# Antibody side chains at the surface of ThiS

The target is the bacterial sulfur carrier protein ThiS.

Target sequence: MRVRYGQQEYEFAERMSVRKLLERLGVLPETVVVVRNEEIVTEDEMLDINDEVELIRVVSGGRAGV

Starting antibody Fv, with its heavy chain (HC) and light chain (LC) each numbered sequentially: VH: EVQLVESGGGLVRPGRSLRLSCTVSGFDLSISDMSWVRQAPGKGLEWISFIRNKNLEYTKEYAASVKGRFTISRDDSKNIAYLQMNSLKTEDTAVYYCTRGLYTILIGDNPETYGVWGQGTTVTVSS VL: DIQMTQSPSSLSASVGDRVTITCRTSQDIDDDLAWYQQKPGKAPKLLIFDASKLHTGVPSRFSGSGSGTVFTLTISSLQPEDFAAYYCQQYGSRPYTFGQGTRLEIK

Predicted starting complex, target first:
Amino acid sequence: MRVRYGQQEYEFAERMSVRKLLERLGVLPETVVVVRNEEIVTEDEMLDINDEVELIRVVSGGRAGV
Amino acid sequence: EVQLVESGGGLVRPGRSLRLSCTVSGFDLSISDMSWVRQAPGKGLEWISFIRNKNLEYTKEYAASVKGRFTISRDDSKNIAYLQMNSLKTEDTAVYYCTRGLYTILIGDNPETYGVWGQGTTVTVSS
Amino acid sequence: DIQMTQSPSSLSASVGDRVTITCRTSQDIDDDLAWYQQKPGKAPKLLIFDASKLHTGVPSRFSGSGSGTVFTLTISSLQPEDFAAYYCQQYGSRPYTFGQGTRLEIK
């Protein structure tokens, strides 16, 4: 599978769970949204060899109403 | 050509500190994840530390045997990875290797440069 | 920590023999296993990664198989240069532990 995160794209020649992918990359689950082939997926879902995956950083610019 | 060259090993007394360096060439350190692995005399391999690249936010990992005493770091502009070893013990006596991790492979990078090891540097901790 | 157990711990064989070394893990690690060769006084050399993928430049007589908790390294026809120590390493869960090693000696 191909995984895009930040400025780089990684290749994994095996299927793995979203949780395992994030652990391998050292990415905390709460910091990203995981998109598999244009569909949002959760930690327990599987990623297959041919999947196109993107990790989108959650922007936490939390502002009380101004 | 790919080279990883460890340096900074030596003979030291318990409780002292050493800083190991791993100078890399033939691949771009700034996109690489780097590990330190050690081998005590006549023993097997022990993974001890790992640092991810900038895109993965330089996150670090340590084995329990060294956590709190050793610090992994890097200077991408110099193509050098470091292992700061504090509060050294006699059981830290080993050959220390640096290696380019094979756990994440960048698309478009040369696969031959992953999982390569330096020649090692020897640390002896003795009274 | 994931415990890694290699068998046998040592093995004597002749040039031309087929050899199999086993690595067992205490937890399921999917395919996140590498095999290394180490000759005396030298750094380890990567042979196999992701359980079955041959690293570039490694002779095709080396092969890896297995998934989950049981993995094998096979050398189909031993050559003189294959007499060395062999280590498995898992990278499915931190810390990335090694097996204790298997010493392959010439008979």
């Amino acid at each position: 599978m191909r995984v895009r995160y930040g400025q780089q794209e990684y290749e994994f020649a095996e299927r793995m769970s979203v949780r395992k992918l994030l652990e391998r990359l050292g990415v905390l689950p709460e910091t990203v949204v995981v998109v598999r082939n244009e569909e949002i997926v959760t930690e327990d879902e599987m990623l297959d060899i041919n999947d196109e995956v993107e990790l989108i950083r959650v922007v936490s610019g939390g502002r009380a109403g101004v | 050509e790919v080279q990883l060259v460890e340096s900074g090993g030596g003979l030291v007394r318990p409780g002292r500190s050493l800083r190991l360096s791993c100078t890399v060439s033939g691949f771009d350190l700034s996109i690489s994840d780097m590990s330190w692995v050690r081998q005590a005399p006549g023993k097997g391999l022990e993974w001890i530390s790992f640092i991810r690249n900038k895109n993965l936010e330089y996150t670090k990992e340590y084995a329990a045997s060294v956590k709190g005493r050793f610090t992994i770091s890097r200077d991408d502009s110099k193509n050098i990875a470091y292992l700061q070893m504090n509060s050294l013990k006699t059981e830290d006596t080993a050959v220390y290797y640096c290696t380019r991790g094979l756990y994440t492979i960048l698309i478009g990078d040369n696969p031959e440069t992953y999982g390569v090891w330096g020649q090692g540097t020897t640390v002896t901790v003795s009274s | 920590d994931i415990q890694m157990t290699q068998s046998p711990s040592s093995l004597s064989a002749s040039v031309g023999d087929r050899v199999t070394i086993t690595c067992r893990t205490s937890q399921d690690i999917d395919d996140d296993l590498a095999w290394y060769q180490q000759k005396p006084g030298k750094a380890p050399k990567l042979l196999i990664f992701d359980a079955s993928k041959l690293h570039t430049g490694v002779p095709s007589r080396f092969s890896g198989s297995g998934s989950g908790t049981v993995f094998t390294l096979t050398i189909s026809s031993l050559q003189p240069e294959d007499f060395a120590a062999y280590y498995c390493q898992q990278y499915g869960s931190r810390p990335y532990t090694f097996g204790q090693g298997t010493r392959l000696e010439i008979k």

All structures and outcomes here come from computation, so no verdict reflects a measured affinity.

## Design 1: HC Ile107 to Ala, LC Asp32 to Ser

Replacing HC Ile107 with Ala and LC Asp32 with Ser gives a design predicted to bind worse than the starting antibody, which remains the incumbent. HC Ile107, in CDR-H3, lies against the target's Arg2, Glu9, Tyr10 and Glu11 and shares a backbone hydrogen bond with Glu9. LC Asp32, in CDR-L1, forms salt bridges with target Lys20 and Arg24, although it also sits near the like-charged Glu14.

The variant has no reliable modelled pose. Alanine offers less packing surface and serine has no charge, so either could account for the decline.

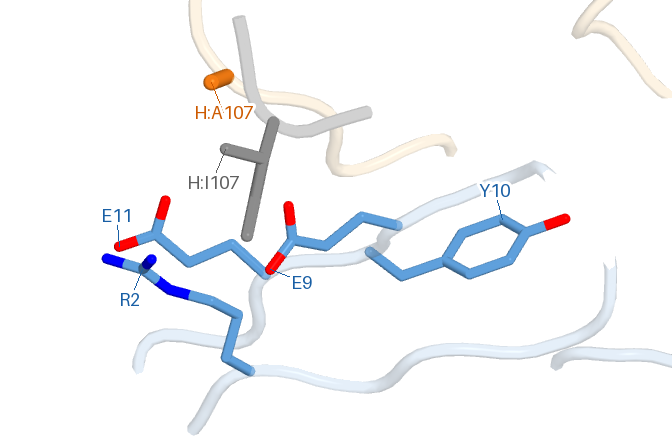
HC Ile107 to Ala beside target Arg2, Glu9, Tyr10 and Glu11, with the old side chain gray, the new one orange and the target's residues blue. Here and below, any dashes link polar atoms that lie close in one sampled model; the text follows the consensus of the predictions, so the two can differ.

## Design 2: HC Tyr103 to Glu, HC Thr104 to Ser

With HC Tyr103 changed to Glu and HC Thr104 to Ser, the antibody underperforms badly in silico. In the incumbent, the backbone of HC Tyr103 hydrogen-bonds to target Arg24, while HC Thr104 rests on the target's Tyr10 and Phe12.

The new complex cannot be placed with confidence. Both replacements remove nonpolar surface from CDR-H3, which may matter beside aromatic rings, but their effects cannot be separated.

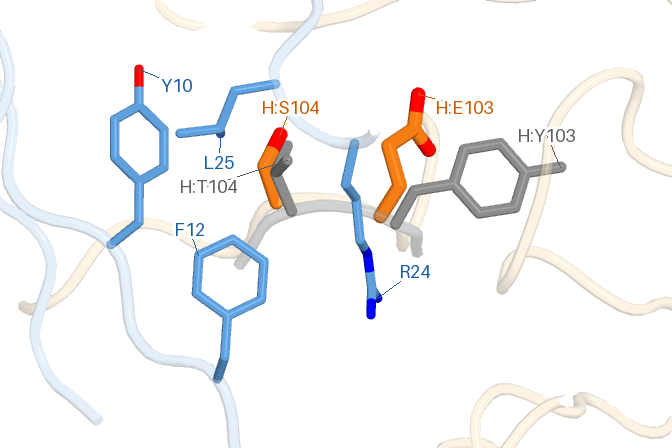
HC Tyr103 to Glu and HC Thr104 to Ser, with target Tyr10, Phe12, Arg24 and Leu25.

## Design 3: HC Ile31 to Thr

Changing HC Ile31 to Thr leaves predicted binding essentially unchanged, and the incumbent stays. This CDR-H1 position only grazes target Gln8 with either side chain. A residue so peripheral probably has little to gain or lose by becoming smaller and more polar.

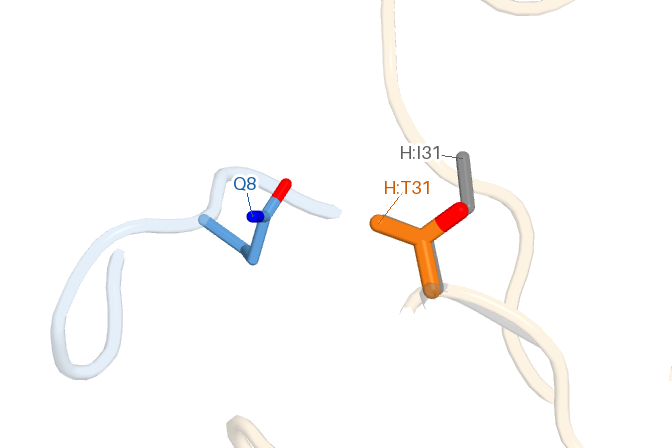
HC Ile31 to Thr near target Gln8.

## Design 4: HC Asn53 to Gln

The replacement of HC Asn53 with Gln is predicted to bind more tightly, and this design becomes the incumbent. The asparagine, in CDR-H2, scarcely reaches the target's Gln8 and Tyr10. Glutamine carries the same amide on a side chain longer by a methylene, and it both hydrogen-bonds to Tyr10 and packs against it.

The added reach appears to outweigh the loss of hydrogen bonds elsewhere, from HC Arg52 to the backbone of target Leu25 and from the HC Asn55 backbone to target Arg57.

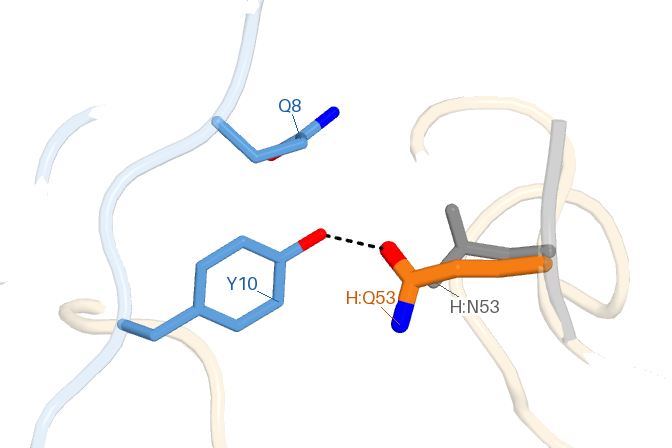
HC Asn53 to Gln, with target Gln8 and Tyr10.

## Design 5: HC Tyr103 to Arg, HC Ile107 to Thr

Combining HC Tyr103 to Arg with HC Ile107 to Thr yields a design predicted to bind far more weakly than the incumbent. No dependable pose emerges, so any explanation rests on the earlier contacts. Arginine would bring a positive charge near target Arg24, and threonine would put a hydroxyl where isoleucine packs along the target's Glu9 to Glu11 strand. Either could be unfavorable.

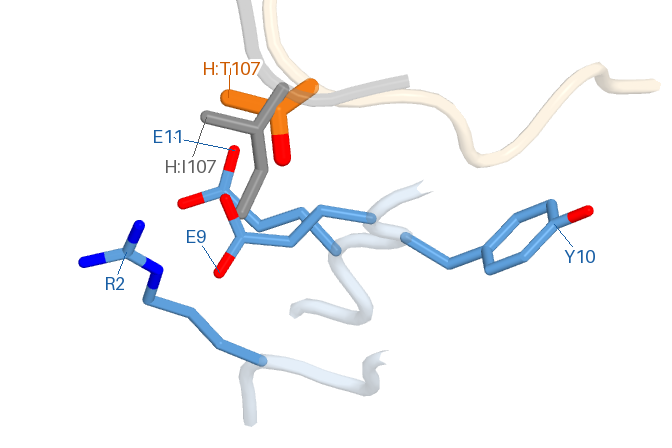
HC Ile107 to Thr, with target Arg2, Glu9, Tyr10 and Glu11.

## Design 6: HC Gln53 to Asn, HC Thr104 to Pro

Returning HC Gln53 to Asn while changing HC Thr104 to Pro produces a variant that underperforms the incumbent in silico. Position 53 loses its hydrogen bond and packing with target Tyr10, keeping only a marginal touch. Proline retains the threonine's contact with Tyr10 and adds target Leu25. HC Tyr103 trades its backbone hydrogen bond to target Arg24 for packing on that residue, and LC Arg94 gains a salt bridge with target Glu23.

Given design 4, the shorter amide is a plausible cause of the decline, although the proline's own effect is not isolated.

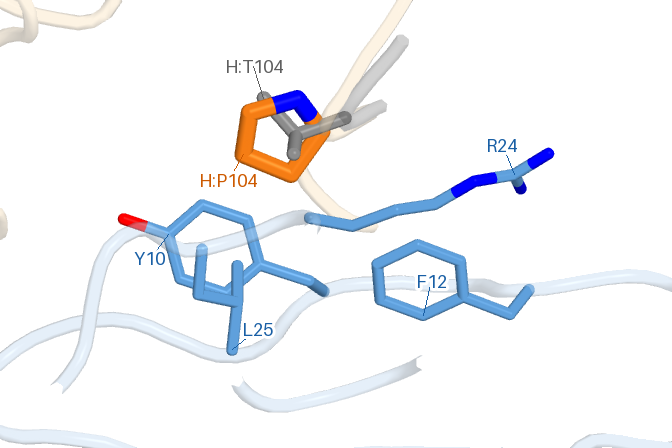
HC Thr104 to Pro, with target Tyr10, Phe12, Arg24 and Leu25.

## Design 7: HC Asn55 to Ile, HC Ile107 to Lys

When HC Asn55 becomes Ile and HC Ile107 becomes Lys, the antibody is predicted to bind much worse. In the incumbent, HC Asn55 of CDR-H2 hydrogen-bonds to the target backbone at Tyr5 and Gln7, hydrogen-bonds to Tyr10 and leans on Gln8.

The variant's pose is uncertain, but an isoleucine side chain cannot supply those hydrogen bonds. Lysine at HC 107 might seem suited to the target's Glu9 and Glu11, yet it would also lie near Arg2 and displace a branched hydrophobic group. The loss cannot be assigned to one replacement.

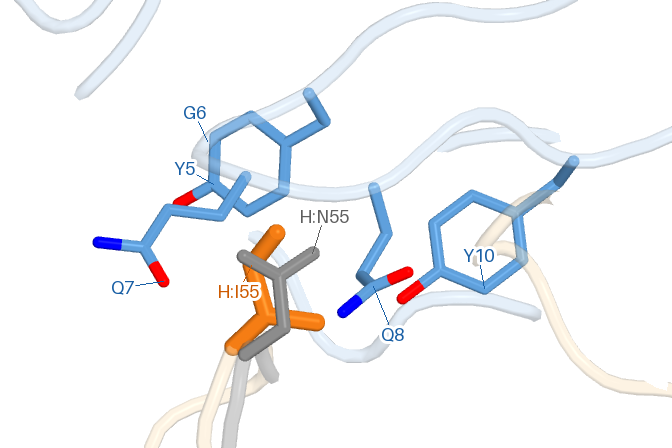
HC Asn55 to Ile, with the variant laid onto the earlier design's pose beside target Tyr5, Gly6, Gln7, Gln8 and Tyr10.

## Design 8: HC Ile105 to Leu

Exchanging HC Ile105 for Leu gives a design predicted to bind far more weakly. Both residues make the same backbone-to-backbone hydrogen bond with target Glu11, and the HC Asn55 backbone even regains its bond to target Arg57. The contacts do not explain the result. One possibility is that isoleucine, being branched at its beta carbon, better supports the extended shape with which CDR-H3 pairs with the target strand.

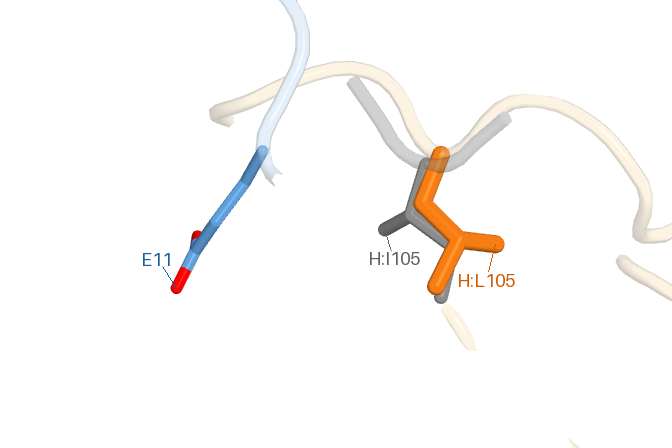
HC Ile105 to Leu beside target Glu11.

## Design 9: HC Thr104 to Pro, HC Ile107 to Val

The pairing of HC Thr104 to Pro and HC Ile107 to Val outperforms the incumbent in silico and takes its place. Proline again contacts both Tyr10 and Leu25 of the target. Valine preserves the isoleucine's packing on target Arg2, Glu9, Tyr10 and Glu11, along with the backbone bond to Glu9. HC Tyr103 gives up its backbone bond to target Arg24 but now packs on Arg24 and Phe12, and LC Asp31 gains a salt bridge with target Lys20.

The proline ring may fit the nonpolar surface between the target's strand and helix while stiffening the loop. Unlike design 6, this one keeps HC Gln53, but it also adds valine, so the credit belongs to the pair.

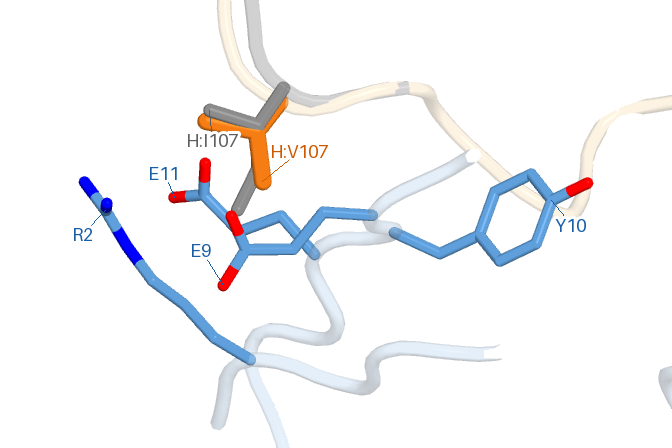
HC Ile107 to Val, with target Arg2, Glu9, Tyr10 and Glu11.

## Design 10: HC Arg52 to Trp, HC Asn55 to Tyr

Introducing Trp for HC Arg52 and Tyr for HC Asn55 makes predicted binding much worse. Tryptophan keeps the arginine's packing on target Leu25 and Gly26 and extends it to Arg24. Tyrosine still touches target Gln8 but makes none of the asparagine's hydrogen bonds to Tyr5, Gln7 or Tyr10.

HC Pro104 gains contact with target Phe12, while salt bridges from LC Asp50 to target Arg24 and from LC Arg94 to target Glu23 disappear. The extra aromatic packing seems a poor exchange for these polar interactions.

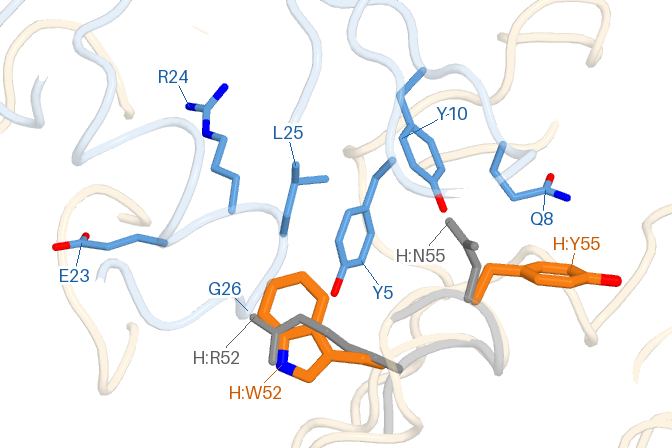
HC Arg52 to Trp and HC Asn55 to Tyr, with target Tyr5, Gln8, Tyr10, Glu23, Arg24, Leu25 and Gly26.

## Design 11: HC Pro104 to Arg

HC Pro104 to Arg, made alone, underperforms the incumbent by a wide margin in silico. Proline nestles against target Tyr10 and Leu25, whereas the arginine variant has no trustworthy pose. A long, charged side chain is probably hard to accommodate at a largely nonpolar site that accepts the compact threonine and proline.

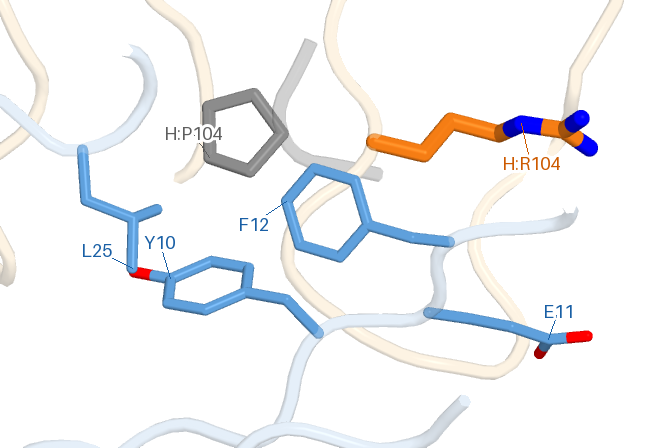
HC Pro104 to Arg, with the variant laid onto the earlier design's pose beside target Tyr10, Glu11, Phe12 and Leu25.

## Design 12: HC Asn55 to Thr

With Thr in place of HC Asn55, the antibody is predicted to bind far more weakly. Threonine packs on target Tyr5 and Gln8, and its backbone bonds to target Arg57, but the hydrogen bonds to Tyr5, Gln7 and Tyr10 are gone.

This single replacement isolates the position also changed in designs 7 and 10. Being small and polar is apparently not enough: the site seems to need the reach and the donor and acceptor geometry of the asparagine amide.

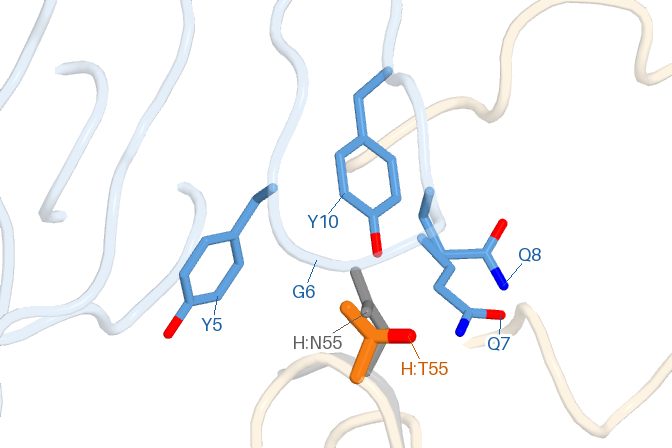
HC Asn55 to Thr, with target Tyr5, Gly6, Gln7, Gln8 and Tyr10.

## Design 13: HC Val107 to Leu

Replacing HC Val107 with Leu performs about as well as the incumbent in silico and is not carried forward. Leucine keeps the backbone bond to target Glu9 and the packing on Arg2, Glu9 and Glu11, but not on Tyr10. HC Leu106 also loses contact with target Tyr10, and HC Arg52 with target Leu25. Position 107 appears to accept several branched hydrophobic residues, in contrast to the sensitivity seen at HC 105.

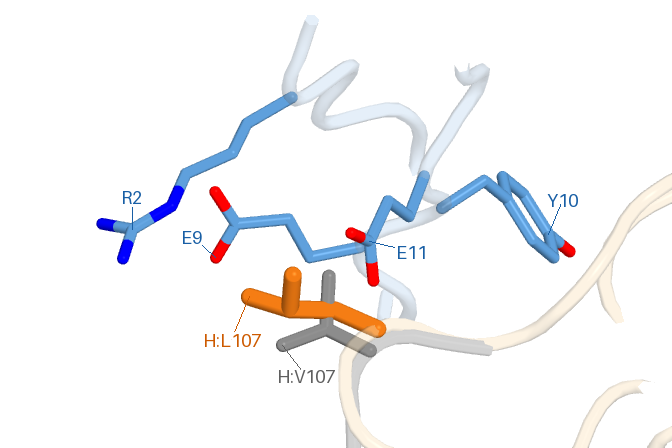
HC Val107 to Leu, with target Arg2, Glu9, Tyr10 and Glu11.

## Design 14: HC Ile31 to Val, HC Leu56 to Phe

The design carrying HC Ile31 to Val and HC Leu56 to Phe is predicted to bind better and becomes the incumbent. Position 31 still only brushes target Gln8. In CDR-H2, HC Leu56 packs on target Tyr5 and Leu25, while phenylalanine spans Tyr5, Tyr10 and Val27.

Nearby, HC Arg52 gains a hydrogen bond to the target's Gly26 backbone but stops packing on Leu25, and HC Gln53 stops packing on target Tyr10. LC Asp31 gains a salt bridge with target Arg24, and LC Asp32 exchanges one like-charged target neighbor, Glu14, for another, Glu23. An aromatic ring set among tyrosines is the likelier source of the gain, given the indifference of position 31 in design 3, though it is not tested alone.

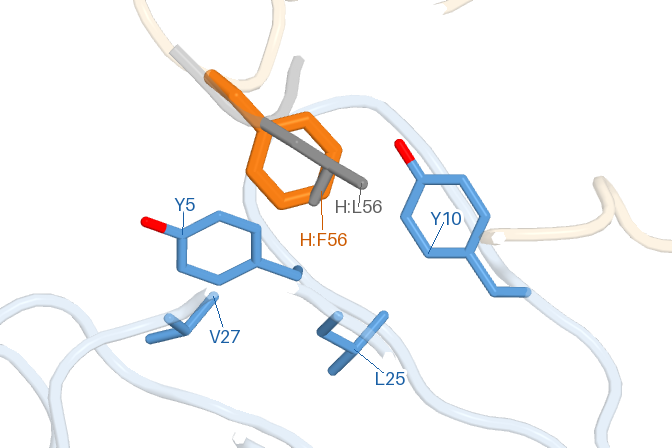
HC Leu56 to Phe, with target Tyr5, Tyr10, Leu25 and Val27.

## Design 15: HC Arg52 to Leu, LC Asp50 to Glu

Changing HC Arg52 to Leu and LC Asp50 to Glu gives a variant predicted to bind more weakly, so the incumbent stands. The arginine hydrogen-bonds to the backbone of target Leu25 and Gly26 at the end of the helix, which leucine hardly contacts. In CDR-L2, glutamate loses the aspartate's salt bridge with target Arg24 and presses against the like-charged Glu14.

HC Asn55 also loses its bond to target Gln7, and LC Asp31 its bridge to target Arg24. HC Pro104 gains packing on target Phe12 and LC Asp32 moves clear of target Glu23, but these changes apparently do not compensate. Either replacement could be responsible.

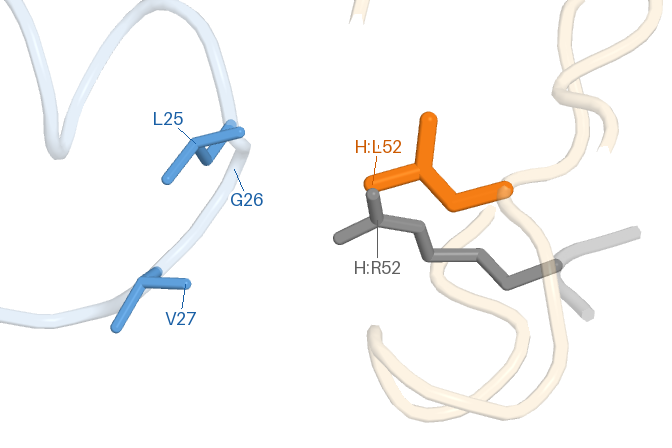
HC Arg52 to Leu, with target Leu25, Gly26 and Val27.

## The resulting antibody

Design 14 is the best overall. It has a confidently modelled interface and is predicted to bind far better than the starting antibody. Its replacements are all in the HC: Ile31 to Val, Asn53 to Gln, Leu56 to Phe, Thr104 to Pro and Ile107 to Val.

Final sequence: VH: EVQLVESGGGLVRPGRSLRLSCTVSGFDLSVSDMSWVRQAPGKGLEWISFIRQKNFEYTKEYAASVKGRFTISRDDSKNIAYLQMNSLKTEDTAVYYCTRGLYPILVGDNPETYGVWGQGTTVTVSS VL: DIQMTQSPSSLSASVGDRVTITCRTSQDIDDDLAWYQQKPGKAPKLLIFDASKLHTGVPSRFSGSGSGTVFTLTISSLQPEDFAAYYCQQYGSRPYTFGQGTRLEIK

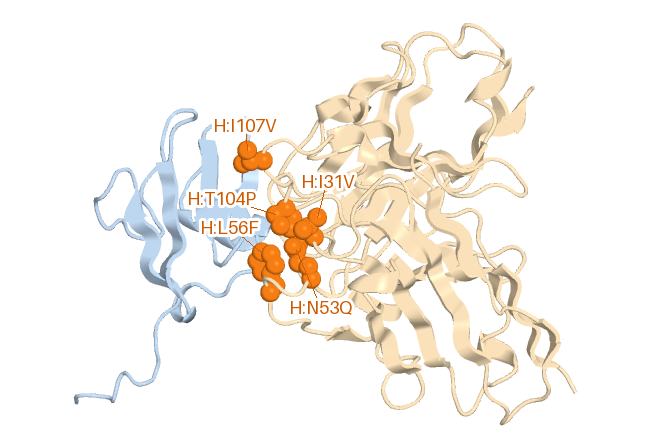
The whole final complex, with the target pale blue, the antibody pale orange and the side chains that differ from the start shown as orange spheres.

## What ThiS wants from a binder

The predictions favor a binder built around target Tyr10. CDR-H2 meets it with amides, Gln at HC 53 for reach and Asn at HC 55 to engage the neighboring target backbone as well. Phe at HC 56 covers the target's Tyr5, Tyr10 and Val27. CDR-H3 pairs its backbone with target Glu9 and Glu11, and does best with compact or branched nonpolar residues: Pro at HC 104, Ile at 105, the untested Leu at 106, and Val or Leu at 107.

At the target helix, the favored design keeps HC Arg52 for backbone hydrogen bonds, HC Tyr103 against target Arg24, and LC aspartates 30, 31, 32 and 50 facing the basic patch of target Lys20 and Arg24. Support for these comes only from contacts and combined replacements. HC 31 appears to matter little.

The clearest changes to avoid, on these predictions, are Arg at HC 104, Leu at HC 105 and loss of the amide at HC 55. Paired replacements also caution against charge at HC 103, against Ala, Thr or Lys at HC 107, and against extending an acidic side chain toward target Glu14.